A phenylalanine flanked by leucines sits in a loop of the target, a C2 domain-containing protein from Bdelloidea, giving a hydrophobic corner to a site otherwise rich in aspartates. The binder is an antibody Fv. All structures and effects on binding described here are computed, not measured.

Target sequence: MAGQLSITIVEAKALDDDDVFGGSNDAYVEVYIDDDYKQRTATISNSNNPQWNETFQFRVEPNQNHIHIKIYDDDGAAGRDAVGSAKIDLKPVKATGHFENWVKLPKLFGLGSHGQVYVCMSFQG

Starting Fv: VH: QITLKESGPTLVKPTQTLTLTCTFSGFSRSINLLTISWIRQPPGKALEWLALIFMGGDDANNPSLKSRLTVTKDTSKNQVVLTMTNMDPVDTATYYCARLKIDAAFDYWGQGTLVTVSS VL: DIQMTQSPSSLSTSVGDRVTITCRASQGIDNKLAWYQQKPGKAPKLLIYEASTLRSGVASRFSGSGSGTDFTFTISSLQPEDVATYFCQQGKSLPLTFGQGTKLEIK

Predicted complex (target, then binder):
């Protein structure tokens, strides 16, 4: 099913004691369906629980069933450091028109950061 | 800029334990975001991943060597330590520490230290 | 363990030529593939990650493509400073593994 996807990146939070959100992070979220077109939130400085509340629009082709999010800690001139990522299945939102939940950020190889991003999506076919 | 430097002995005898230290600096954010890996390269051969440690979490070792490898961290000194037991001449290699990105690539490398294992 | 196989093992060509190196994974690794340049006596230098993303500060003549099991590294116009050994590396699963390398020389 082809259509228009609206995705709102609301906020992030930590899950447990090995959370990389400890200390001051300058976090932003990169959002994309494929690698050719990526959009991003503004950077929220010095926050362990950033609240972006930013909405992005994507055209979704029938064979596109995932949207990716990556959270980065922006190091300025030193570059950026990834905090976590998730691959979100679009089939539920394609079927019902709406999705709203916390999305877990899996640890890399069972190691690394752990947290969640609150995501709202709507789909209009 | 993140910099990394390996230090430790350059010559060890067979059966001895190797201890290498990776000292890093220039990481401007939370150290808990940093993942450090040990990688070795025998002369003229391919790179071999040895171990990694997430400074904010757990570690993992190459299963082929895991009974010989220990990786530990000291965040107050910005250091990661590799210990490798029962060294053998086949372990002669250049040993690197490197930073692992979340996309599983190594973007910053130390200069490497050659460790020779001989009697 | 995921085995990475590079081709060719060595390559000799002229300044200005297009260079192509391939890397094949023994099982699917999605886009979790990196390319490195290594000069004698030096540590590897990351050029490309996630199969096709050029690292900041790396020359635009370098590019990568592919997904799944088959990957290609390209230098669009070889420069003298590109003489080196090139390695691929998979980042899909532990243990992380590297290709055996391709030695690139200029005629």

Binder residues are marked HC (heavy chain) or LC (light chain), and unmarked residues belong to the target. Numbering is sequential along each chain. Each variant is made from, and compared with, the working design, meaning the best so far.

## Variant 1

What do HC G56->K, HC A60->W and LC E50->D do to the starting Fv?

Predicted binding is essentially unchanged, so the mutations are dropped. HC K56 rests against D18 and makes a backbone hydrogen bond with K107, while HC W60 covers L111. The shorter LC D50 loses the salt bridge to K70, which may cancel those gains.

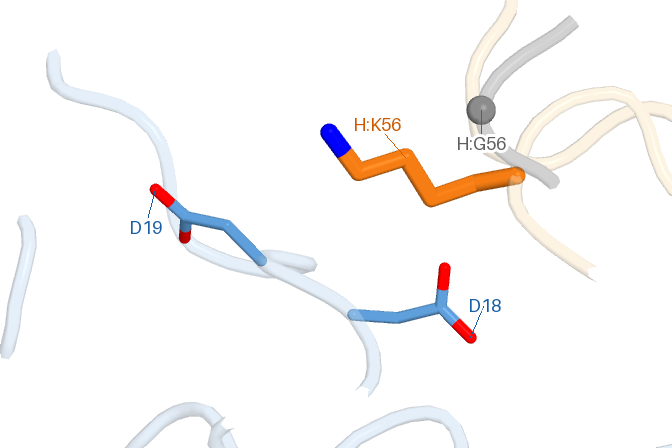
HC G56->K near D18 and D19, with the old residue gray, the new one orange and the target blue. Only one of the repeated predictions is pictured each time, with dashes for its possible hydrogen bonds; the description keeps to bonds found in a majority of the models.

## Variant 2

How does HC S30->N fare alone?

Predicted binding is improved, and this becomes the working design. In CDR-H1, serine only grazes V20 and N25. Asparagine hydrogen-bonds to N25 and the V20 backbone and lies against G23, probably because its amide reaches farther and offers more bonding groups. Nearby, HC N32 gains a hydrogen bond to the D19 backbone.

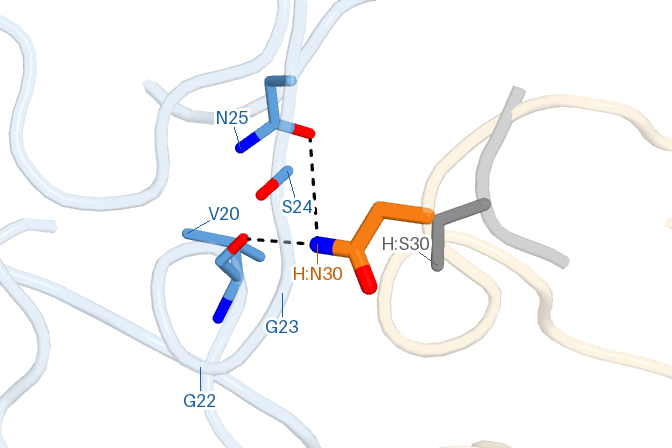
HC S30->N beside V20, G23 and N25.

## Variant 3

What follows from HC R29->Y, HC F54->N and LC S93->N?

The modelled interaction gets weaker. Tyrosine hydrogen-bonds to D81 but, being neutral, cannot replace arginine's salt bridges to D73, D75 and D81. HC N54 scarcely reaches L111, where phenylalanine packed, and HC N30 loses its contacts with V20, G23 and N25. Any of these losses could contribute.

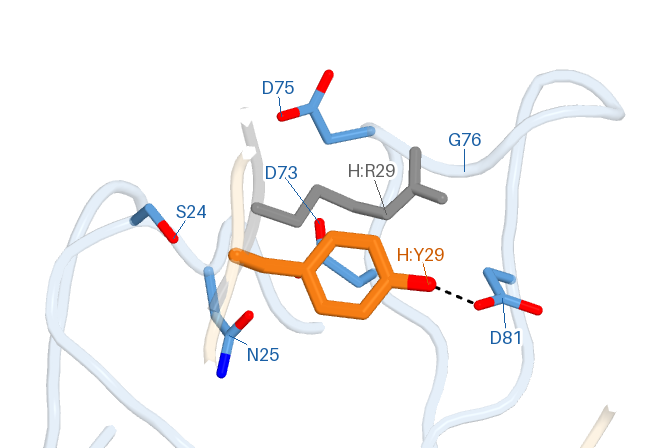
HC R29->Y among D73, D75 and D81.

## Variant 4

What happens with HC N30->H, HC N32->S and HC I102->R?

Predicted binding is much weaker. The original asparagines hydrogen-bond along the stretch from D17 to N25, and HC I102 sits against A82. The variant cannot be placed reliably on the target, so there are no new contacts to explain the drop.

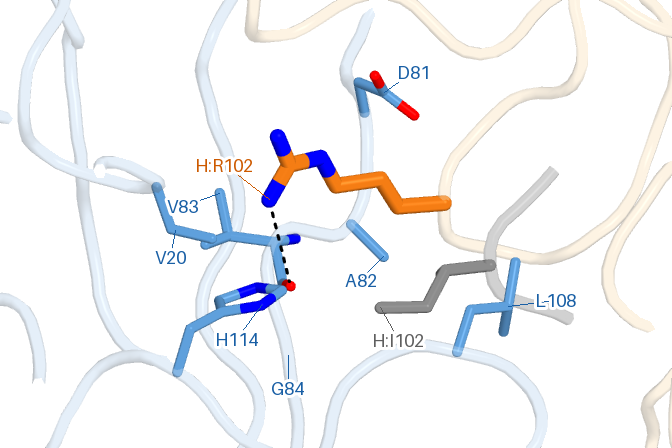
HC I102->R, shown with A82, V83 and G84.

## Variant 5

How do HC L33->N, LC E50->D and LC S93->A compare?

They reduce predicted binding. HC L33 fits against V20, D73 and V83, whereas asparagine offers a hydrogen bond to N25, plausibly a poor exchange for that packing. HC N32 also lets go of D19. The light-chain mutations involve only marginal contacts.

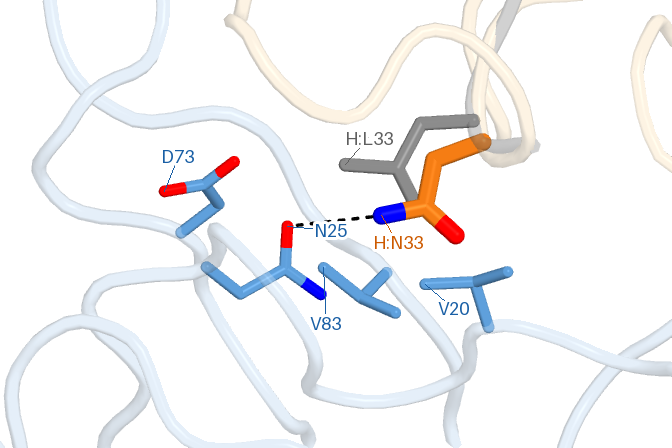
HC L33->N amid V20, N25, D73 and V83.

## Variant 6

What is the effect of HC R29->N, HC F54->W and LC K92->L?

Predicted binding stays about level, and the working design stands. HC N29 gives up arginine's three salt bridges. Meanwhile, HC W54 spreads over D18, D19, G112 and S113, where phenylalanine rested on L111, so the larger ring may compensate. LC position 92 only skims F109 either way.

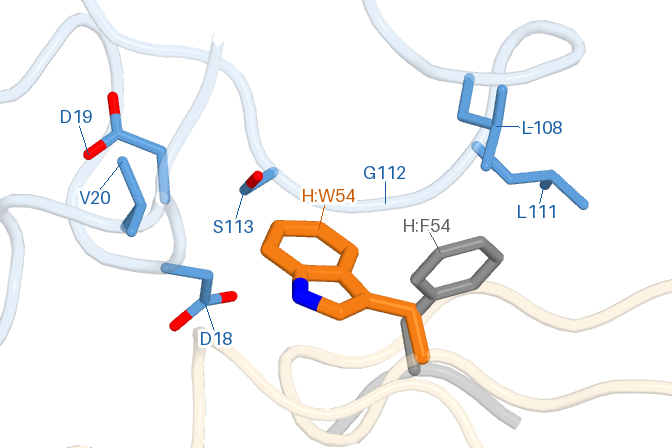
HC F54->W with D18, D19, L111, G112 and S113.

## Variant 7

Where do HC N32->S, HC I102->R and LC S93->E lead?

Predicted binding is reduced. HC S32 loses asparagine's hydrogen bonds to the D17 and D19 backbones. HC R102 keeps A82 and adds a hydrogen bond to the V83 backbone, but the binder shifts and HC N30 loses both its hydrogen bonds. With LC E93 still peripheral, disruption of CDR-H1 seems the likely cost.

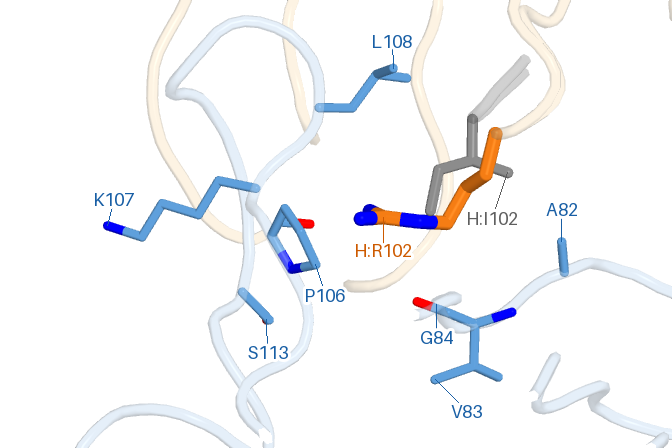
HC I102->R near A82, V83 and L108.

## Variant 8

What comes of HC T35->I, LC S93->T and LC L94->Y?

The modelled interaction gets stronger, and all three mutations are carried forward. HC I35 just reaches L108, LC T93 remains marginal, and LC Y94 replaces leucine against F109, where an aromatic partner may fit well. Elsewhere, HC K101 gains a salt bridge to D81, HC R29 bonds to the D73 backbone and HC I102 meets V83. The benefit may be indirect, and no single mutation can be credited.

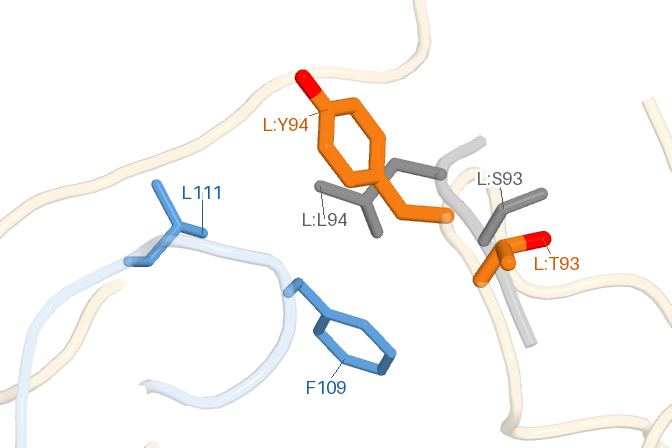
LC L94->Y and LC S93->T beside F109 and L111.

## Variant 9

How does the design respond to HC F54->I, HC G56->D and HC D58->G?

Predicted binding falls sharply, and no dependable complex emerges. HC F54 had covered L108, L111 and G112, while the other two positions made only light contact. Losing the ring, or reshaping CDR-H2 by moving a glycine, could be responsible, but the contacts cannot say.

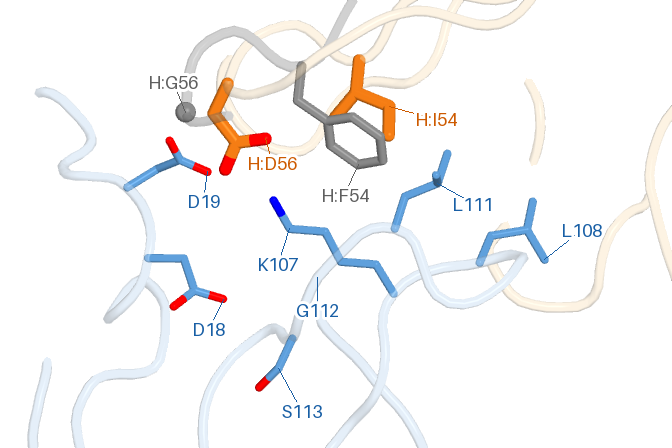
HC F54->I and HC G56->D, shown with D18, L108 and L111.

## Variant 10

What do HC D59->K and HC D103->E bring?

Predicted binding is stronger, and both join the working design. In CDR-H3, aspartate hardly reaches K70, but glutamate, one carbon longer, forms a salt bridge with it. HC position 59 still only brushes L111, although its neighbour HC D58 now pairs with K107. Either new bridge could help.

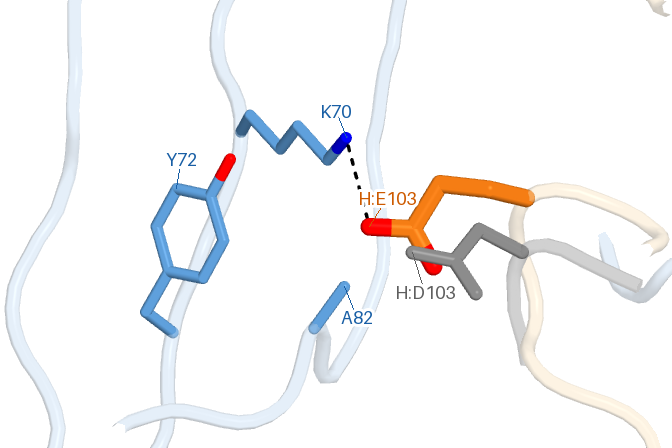
HC D103->E near K70, Y72 and A82.

## Variant 11

What results from HC S28->Y, LC E50->W and LC Y94->M?

The modelled interaction gets far weaker. HC Y28 loses serine's hydrogen bond to D75, and LC W50 lies against K70 without glutamate's salt bridge. LC M94 keeps contact with F109, while HC R29 trades D81 for bridges to D26 and D75. The bulky rings may suit these polar sites poorly.

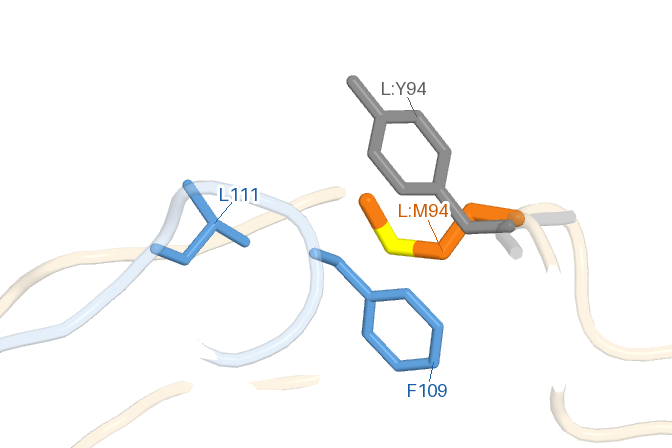
LC Y94->M beside F109 and L111.

## Variant 12

How do HC K59->Y and HC R99->H fare?

Predicted binding is weaker. Histidine, shorter and mostly neutral, loses the salt bridge from HC R99 to D81, and HC S28 and HC R29 lose contacts with D75. HC position 59 stays at the fringe of L111, making the lost arginine the likelier cause.

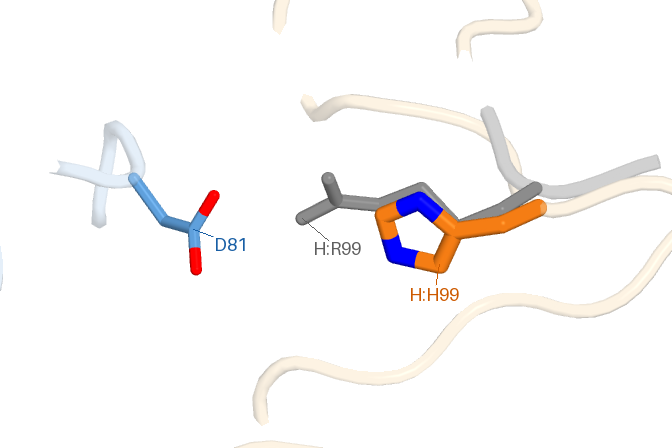
HC R99->H, shown with D81.

## Variant 13

What about HC L33->R with LC Y94->L?

Predicted binding is about the same, and neither is kept. HC R33 loses V20 but still packs against D73 and V83, adding a hydrogen bond to N25 and salt bridges to D73 and D81. Its long side chain may preserve packing that asparagine could not. Contacts lost by HC S28 and HC R29 may offset the gains, while LC L94 still meets F109.

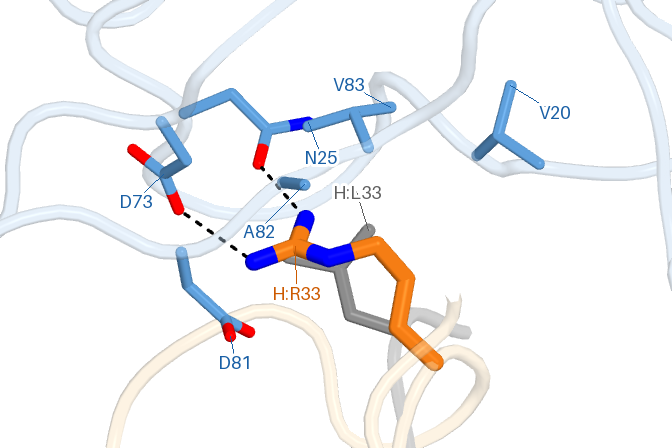
HC L33->R among N25, D73, D81 and V83.

## Variant 14

What happens when HC R99->G accompanies HC L100->R?

Predicted binding is greatly reduced. Glycine loses the bridge to D81, and the new arginine next door does not recover it, resting on L108 as leucine did. The charge apparently needs the right position, though glycine may also loosen CDR-H3.

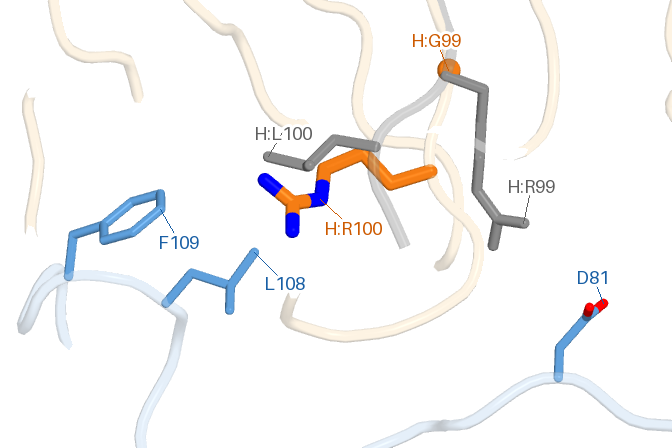
HC L100->R and HC R99->G near D81, L108 and F109.

## Variant 15

How do HC N30->S, HC K101->S and LC Y94->L combine?

The modelled interaction is much weaker. HC S30 keeps the bond to N25 but loses V20 and G23, and both HC S101 and HC R29 are left without bridges to D81. LC L94 stays against F109, so the heavy-chain losses seem more important.

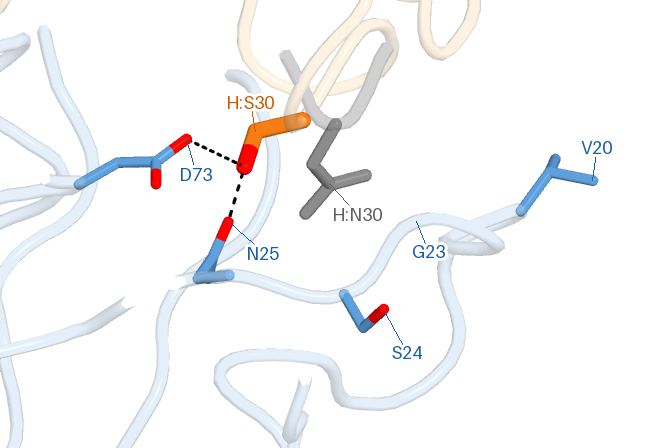
HC N30->S beside V20, G23 and N25.

## Variant 16

What does HC N30->H do by itself?

It reduces predicted binding. Histidine packs against and hydrogen-bonds to N25 and D73, but abandons G23 and the V20 backbone, and HC S28 loses its bond to D75. Serine misses that backbone bond too, suggesting that asparagine's advantage lies in holding the loop and N25 together.

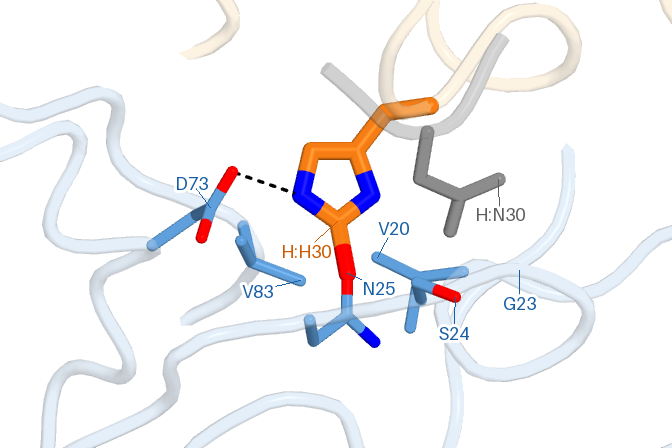
HC N30->H with V20, G23, N25 and D73.

## The best design

Variant 10 is best overall, with predicted binding far stronger than at the start and a confidently modelled interface. It carries HC S30->N, HC T35->I, HC D59->K, HC D103->E, LC S93->T and LC L94->Y.

Final Fv: VH: QITLKESGPTLVKPTQTLTLTCTFSGFSRNINLLIISWIRQPPGKALEWLALIFMGGDKANNPSLKSRLTVTKDTSKNQVVLTMTNMDPVDTATYYCARLKIEAAFDYWGQGTLVTVSS VL: DIQMTQSPSSLSTSVGDRVTITCRASQGIDNKLAWYQQKPGKAPKLLIYEASTLRSGVASRFSGSGSGTDFTFTISSLQPEDVATYFCQQGKTYPLTFGQGTKLEIK

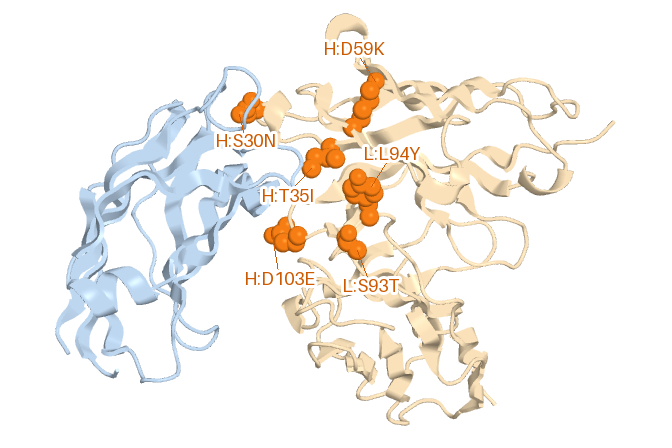
The final complex, with the target pale blue, the binder pale orange and side chains that differ from the start as orange spheres.

## What this target wants

The predictions favor well-placed complementary charges. HC R29, HC R99 and HC K101 converge on D81, HC E103 and LC E50 reach K70, and HC D58 pairs with K107. They also favor compact hydrogen-bonding side chains in CDR-H1: HC S28 for D75, HC N32 for the D17 and D19 backbones, and HC N30 for V20 and N25. Only HC position 30 is tested alone, so the other preferences are less certain.

The nonpolar patches are best matched, in these models, by aliphatic or aromatic partners: HC L33 and HC I102 around V83, HC L100 on L108, HC F54 on L111, and HC L52, LC Y94 and LC L96 around F109.

The predictions argue against replacing HC N30, stripping charge from HC R99 or HC K101, or removing the ring at HC position 54. Variants with arginine at HC position 100 or 102, or bulky rings replacing HC S28 and LC E50, also fare poorly. A new contact appears to help most when the surrounding network stays intact.